# Minibinder variants against the phage gp6-like head-tail connector protein

Target, phage gp6-like head-tail connector protein: MTLVDLPTALAHLRIDAGEEDALVTLYLGAAEASAVEFLNRNVYVDQAALEAADEPPETLPMVANAAVQAAILLILGHLYANREEVAPGTMTKVPFGAHALLQPYRIGLGV

Starting binder: SEEYVIEMKEEILEMAEEYVEDEEIKELAKDFLEEERSEQNIITLLIIFQEYVEYGISEDKLLTLVKVIVNK

The two are predicted to dock like this:
Amino acid sequence: MTLVDLPTALAHLRIDAGEEDALVTLYLGAAEASAVEFLNRNVYVDQAALEAADEPPETLPMVANAAVQAAILLILGHLYANREEVAPGTMTKVPFGAHALLQPYRIGLGV
Amino acid sequence: SEEYVIEMKEEILEMAEEYVEDEEIKELAKDFLEEERSEQNIITLLIIFQEYVEYGISEDKLLTLVKVIVNK
């Protein structure tokens, strides 16, 4: 299940649906995993999915709000632009704005 | 806090007028900010415009991000 739909991801990358759908889906999944790992909590596409998961409330599950979706798209854009490795230091950076968007929702860091 | 929100809205609109050519982006931002919105959604929009101005994401990417934000 994706947190950002493929048409939105394709629009963000300026790619027509069709030939690159599978590749973009792969990068979108990586971007989503990166955002979810940073948040350190279970993230659901909408309230219905969150309720259906029936998570213990102490796990602090959340819905992918506008900030999370925007962060995913920023990370996706970065991953797609750097899909060919150049220098190690330039390939692994998450965009500054993505962390700024995610930080308020992040849990479990040392306290 | 209300003064901080007003300043953020003004900064977003100033960036849109100064740096954005696409009228759809400008209209979406203006319409979004005229309504009562959470402080976090306004901060989200501010960060997206800062990414555009400071780090050079394309205007097409800005449009997609703004649409995601305004439809929430």
């Amino acid at each position: 299940m994706t947190l950002v739909d493929l048409p939105t991801a394709l629009a963000h990358l300026r790619i027509d649906a069709g030939e690159e759908d599978a590749l973009v889906t792969l990068y979108l999944g990586a971007a989503e995993a990166s955002a979810v790992e940073f948040l350190n909590r279970n993230v659901y596409v909408d309230q219905a999915a969150l309720e259906a998961a029936d998570e213990p409330p102490e796990t602090l599950p959340m819905v992918a709000n506008a900030a999370v979706q925007a962060a995913i798209l920023l990370i996706l854009g970065h991953l797609y632009a750097n899909r060919e490795e150049v220098a190690p230091g330039t390939m692994t950076k998450v965009p500054f704005g993505a962390h700024a968007l995610l930080q308020p929702y992040r849990i479990g860091l040392g306290v | 806090s209300e003064e901080y929100v007003i300043e953020m809205k003004e900064e977003i609109l100033e960036m849109a007028e100064e740096y954005v050519e696409d009228e759809e982006i400008k209209e979406l931002a203006k319409d979004f900010l005229e309504e009562e919105r959470s402080e976090q959604n306004i901060i989200t929009l501010l960060i997206i415009f800062q990414e555009y101005v400071e780090y050079g994401i394309s205007e097409d990417k800005l449009l997609t991000l703004v649409k995601v934000i305004v439809n929430k």

All structures and binding outcomes below were computed, and none was measured.

Round 1. T44→V/E51→Y replaced two polar residues in helix 3 of the binder. Neither had known partners, because the starting design could not be placed reliably on the target. The variant was predicted to underperform the start, which stayed the running best. Its placement was also uncertain, and the loss could not be assigned to either swap.

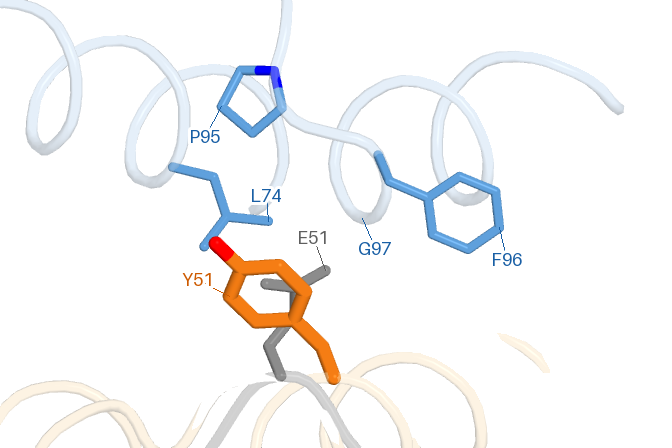
E51→Y near target L74, P95, F96 and G97, with the old side chain in gray, the new one in orange and target residues in blue. Each close-up shows one of several predicted models, with close polar atoms joined by dashes; a bond that most other predictions lack is treated as absent in the text.

Round 2. L65→F put an aromatic ring in binder helix 4, replacing a leucine with no established contacts. Predicted engagement with the target was impaired, and the swap was dropped. Phenylalanine is bulkier than leucine, but there was no dependable model of the complex to show whether size was the problem.

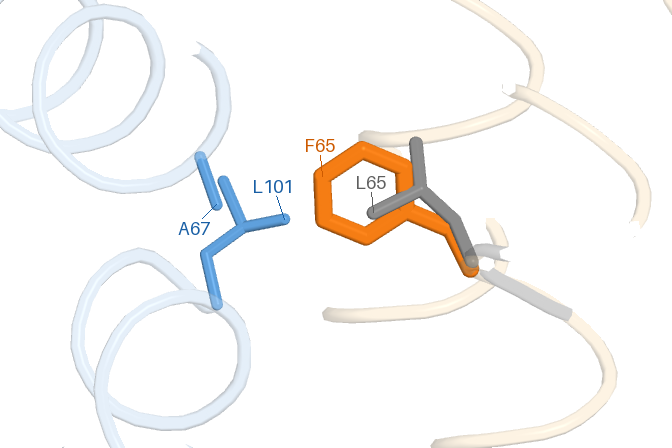
L65→F near target A67 and L101, with the old binder overlaid on the new pose.

Round 3. E51→Y was made alone, at a binder glutamate whose partners were unknown. The modelled hold on the target was looser than that of the running best. The binding mode stayed unresolved, but the round showed that tyrosine was unfavorable even without the valine at position 44.

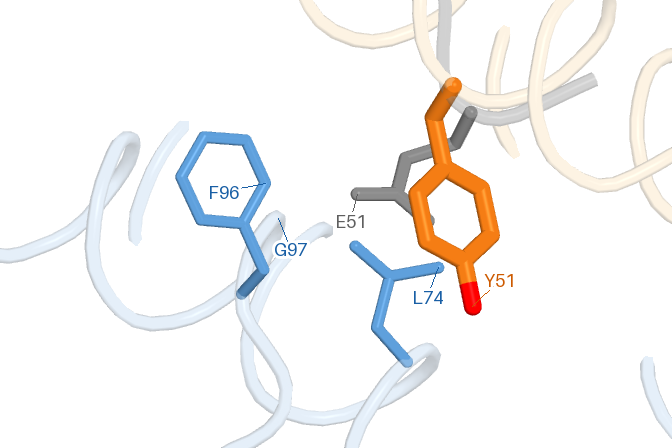
E51→Y beside target L74, F96 and G97.

Round 4. I47→M/V68→Y changed a branched hydrophobic residue in each of binder helices 3 and 4, neither with assignable contacts. In the predictions, this binder underperformed the running best. Neither the flexible methionine nor the larger tyrosine could be located on the target with confidence, and both were discarded.

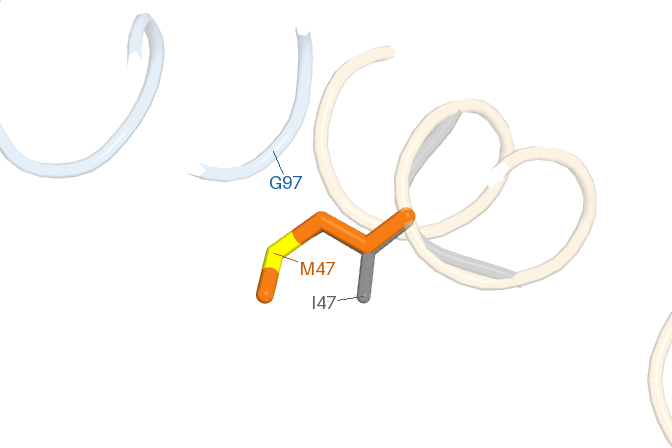
I47→M near target G97, with the old binder superposed on the new pose.

Round 5. E51→R reversed a charge in binder helix 3, where the glutamate still had no defined partner. The binding outlook was likely negative relative to the running best. No trustworthy arrangement of the two proteins emerged, so the loss could not be traced to a particular repulsion or clash.

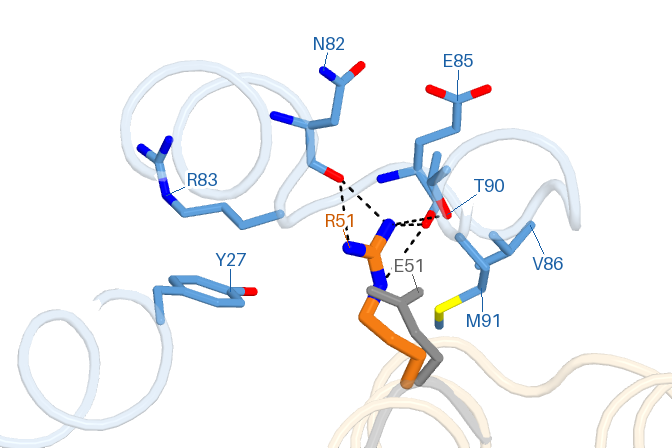
E51→R among target residues including Y27, R83, E85 and M91, with the old binder overlaid on the new pose.

Round 6. K61→L exchanged a lysine of unknown contacts in binder helix 4 for a hydrophobic side chain. The variant was expected to come out behind the running best. Its position on the target remained doubtful, leaving no structural explanation, and the lysine was kept.

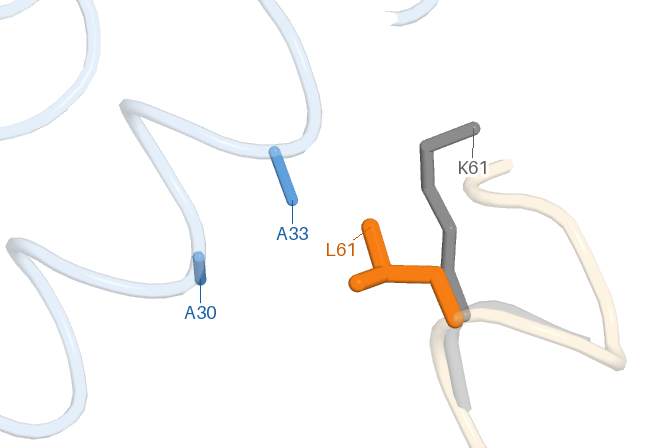
K61→L near target A30 and A33, with the old binder superposed on the new pose.

Round 7. E51→W put the largest aromatic side chain in place of the binder glutamate, for which no contacts could be named. This design was predicted to bind less well than the running best and had no settled binding mode. Tyrosine, arginine and tryptophan had all lost to glutamate, suggesting that its smaller size or negative charge mattered.

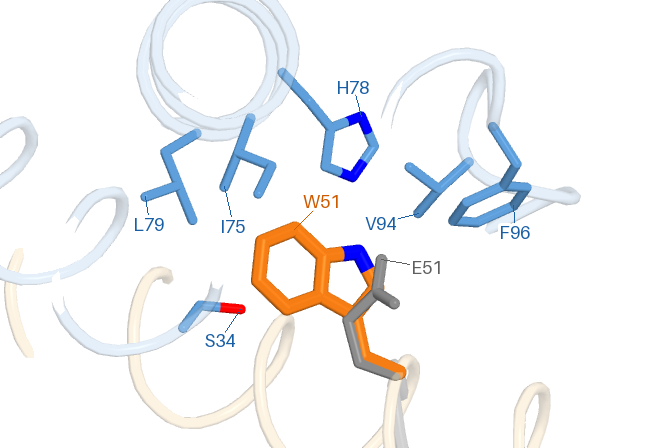
E51→W among target residues including I75, H78, L79 and F96, with the old binder overlaid on the new pose.

Round 8. T44→I replaced a threonine in binder helix 3 that had no reliable contacts. Computed engagement was impaired, so the start remained the running best. Isoleucine keeps the branching of threonine while adding bulk and losing the hydroxyl, but the complex was too uncertain to show which change counted.

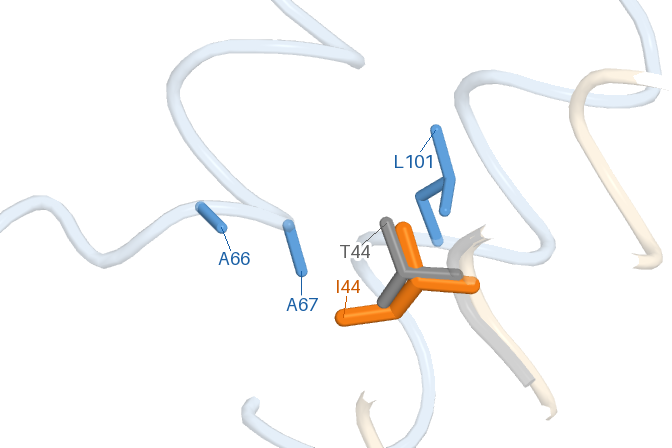
T44→I beside target A66, A67 and L101.

Round 9. K61→Q put a neutral amide in binder helix 4, where the lysine had no identifiable partner. The predicted hold on the target was far tighter, and the variant became the running best. The binder now took a well-defined position, with its Q61 against target H12. Leucine had also removed the positive charge and had fared worse, so the site probably favored a side chain that was both uncharged and polar, a reasonable neighbor for a histidine ring.

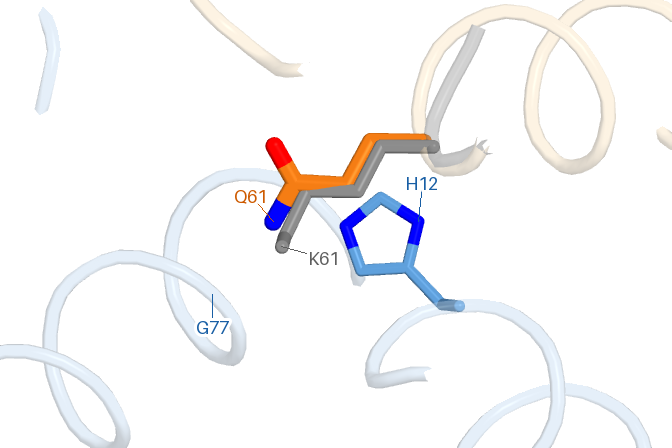
K61→Q with target H12 and G77.

Round 10. D60→Y replaced an aspartate in binder helix 4 that lay against target R14 and formed a salt bridge with it. The binder bearing this swap outperformed the running best in the predictions and took its place. The tyrosine gave up the salt bridge, kept contact with target R14 and also reached target A11. Its broad ring probably covered enough of the arginine and alanine to outweigh the lost charge pair.

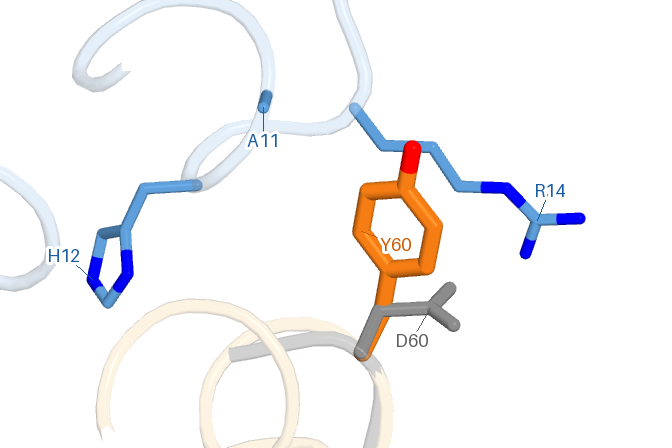
D60→Y beside target A11, H12 and R14.

Round 11. I43→R changed an isoleucine in binder helix 3 that made no consistent contact with the target. The predicted binding outlook was positive, and the swap was carried forward. The arginine formed a hydrogen bond to the backbone of target A100, while binder L65 lost contact with target L74. The gain likely came from a long hydrogen-bond donor reaching a backbone group that isoleucine could not use.

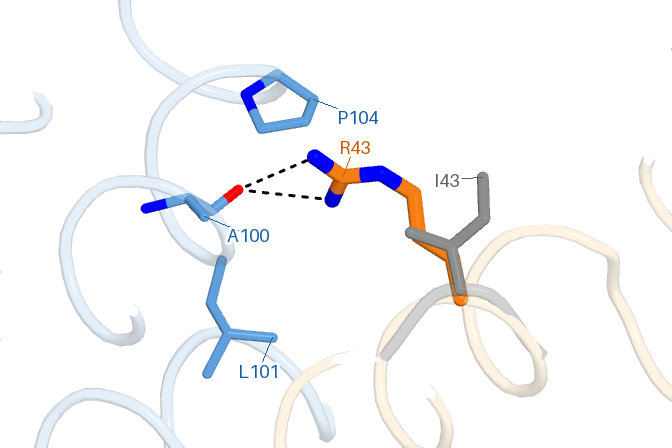
I43→R beside target A100, L101 and P104.

Round 12. L65→V/K72→N altered binder helix 4 and the last residue of the chain. The leucine had touched target H12, A70 and L73, and the lysine had rested on target A66. The variant was computed to come out ahead and became the running best. Binder V65 kept target A70 and L73 but no longer reached H12, and binder N72 stayed on target A66. Binder E51 also lost contact with target L74. The shorter side chains may have let the helix sit more comfortably, but the contacts offered no clear explanation, and neither swap was tried alone.

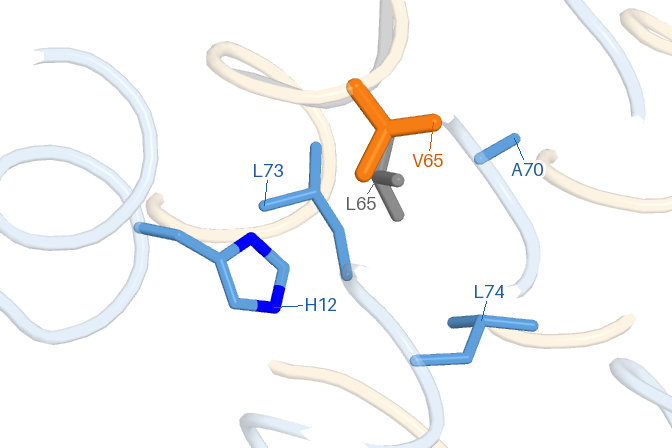
L65→V with target H12, A70, L73 and L74.

Round 13. T44→I/Y60→D changed the binder threonine that sat against target A67 and L101, and the tyrosine that covered target A11 and R14. This design was predicted to underperform the running best by a wide margin and was dropped. The isoleucine kept the threonine's partners, while the aspartate restored the salt bridge to target R14 and lost A11. Binder I48 left target A70, and binder E51 and Y55 picked up target L74 and F96, respectively. Given round 10, removing the tyrosine probably explained part of the loss, and the bulkier residue at 44 may have added to it.

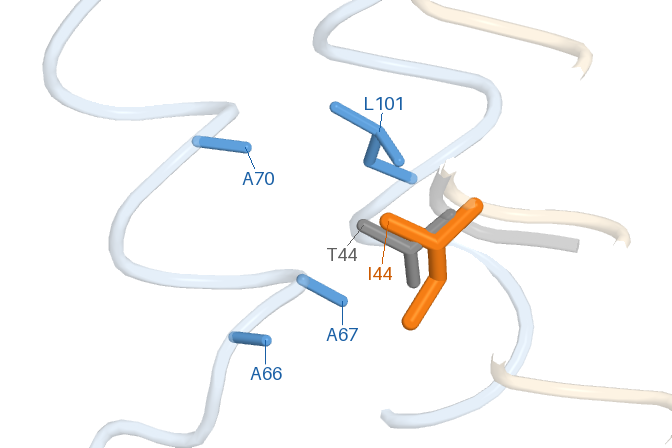
T44→I with target A66, A67, A70 and L101.

Round 14. I69→R replaced an isoleucine in binder helix 4 that only grazed target A66. Modelled engagement was severely impaired, and the running best stood. The arginine made fuller contact with target A66, and binder Q40 gained packing and a hydrogen bond with target Y105. Target L74 lost binder I48 and met binder E51 instead. The isoleucine may have supported the binder's own hydrophobic packing, a role that a charged side chain would fill poorly whatever contacts it added.

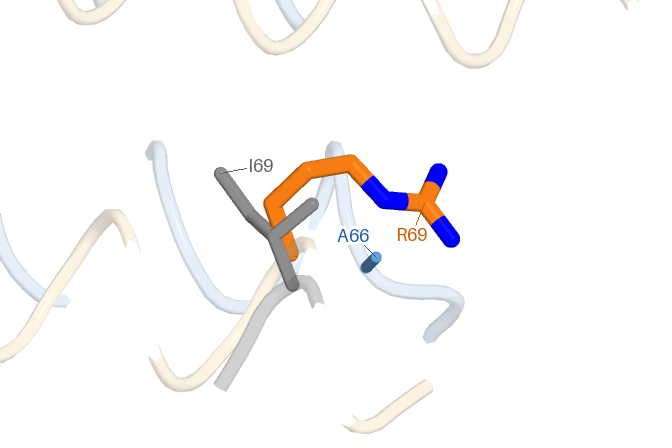
I69→R beside target A66.

Round 15. T44→V/Q61→N removed the hydroxyl from the binder residue touching target A67 and L101, and shortened the amide touching target H12. The predicted hold was far looser, and neither swap was kept. Both new residues retained those partners, and binder E51, Y55 and V68 gained target L74, F96 and L73, respectively, so the contacts did not account for the loss. The threonine hydroxyl, the reach of glutamine, or both may have mattered.

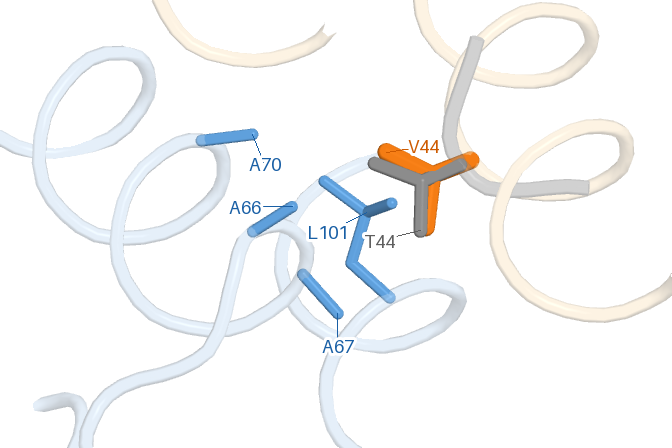
T44→V with target A66, A67, A70 and L101.

Round 16. I48→G/N72→L removed a side chain in binder helix 3 that lay on target A70 and L74, and replaced the terminal asparagine next to target A66. This binder underperformed the running best in the predictions and was set aside. The glycine made no lasting target contact, while the leucine stayed on target A66. Binder V65 lost target A70, and the contacts gained in round 15 appeared again. Glycine plausibly left a hydrophobic gap and made the helix less stable, though its effect was not separated from that of the leucine.

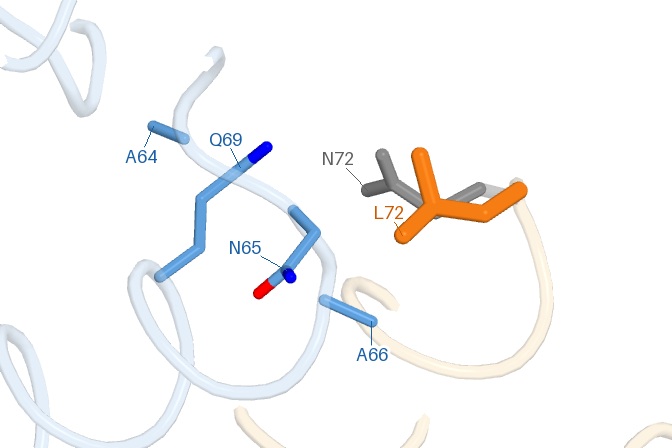
N72→L near target A64, N65, A66 and Q69.

Round 17. I57→N/I69→L changed a binder loop isoleucine that rested on target L74 and the helix 4 isoleucine that brushed target A66. The variant was expected to come out far behind the running best and was not kept. The asparagine had no stable target partner, and the leucine still only skimmed target A66. Binder I48 lost target A70 and L74, while binder E51 gained the latter. Depriving target L74 of both isoleucines was a likely cause, although the altered shape at binder position 69 could also have contributed.

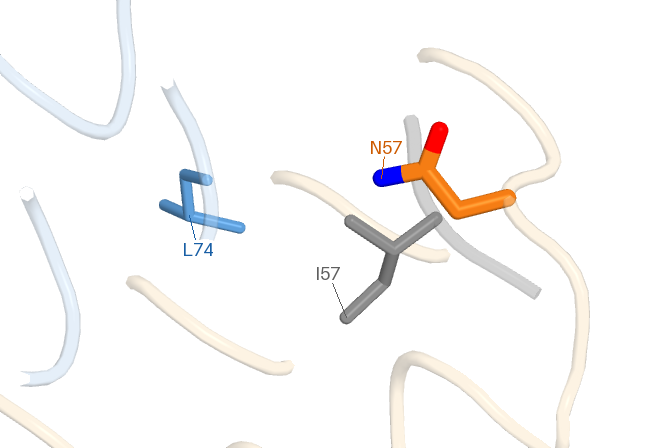
I57→N beside target L74.

The best design overall came from round 12 and carried I43→R/D60→Y/K61→Q/L65→V/K72→N. It was predicted to bind far better than the start, with a confidently modelled interface.

Final binder: SEEYVIEMKEEILEMAEEYVEDEEIKELAKDFLEEERSEQNIRTLLIIFQEYVEYGISEYQLLTVVKVIVNN

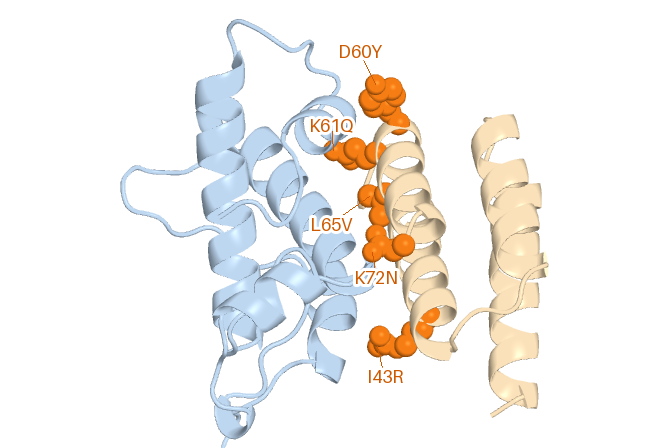
The final complex, with the target in pale blue, the binder in pale orange and the side chains that differ from the start as orange spheres.

The predictions favored a binder that laid helices 3 and 4 across a mostly helical target surface rich in alanine and leucine. Aliphatic side chains covered much of it: binder I48 on target A70 and L74, binder I57 on target L74, binder V65 on target A70 and L73, and binder I47 on target G97, A100 and L101. The small binder T44 fitted against target A67 and L101, while binder V68 and N72 met target Q69 and A66, respectively.

Around that patch, the strongest single preference was for a neutral, polar glutamine at binder position 61, which shared target H12 with binder T64. The predictions also favored an aromatic ring at binder position 60 over a salt bridge to target R14. Binder R43 and E51 supplied polar side chains able to hydrogen-bond to the target backbone at A100 and G97, respectively.

The predictions disfavored lysine or leucine at binder position 61 and arginine at 69. Larger residues at 44, 51 and 65 also lost as single swaps, though only in uncertain complexes. Paired swaps argued more tentatively against valine at 44, glycine at 48, and asparagine at 57 or 61. Extra contacts alone were a poor guide, since several variants gained them and were still predicted to bind less well.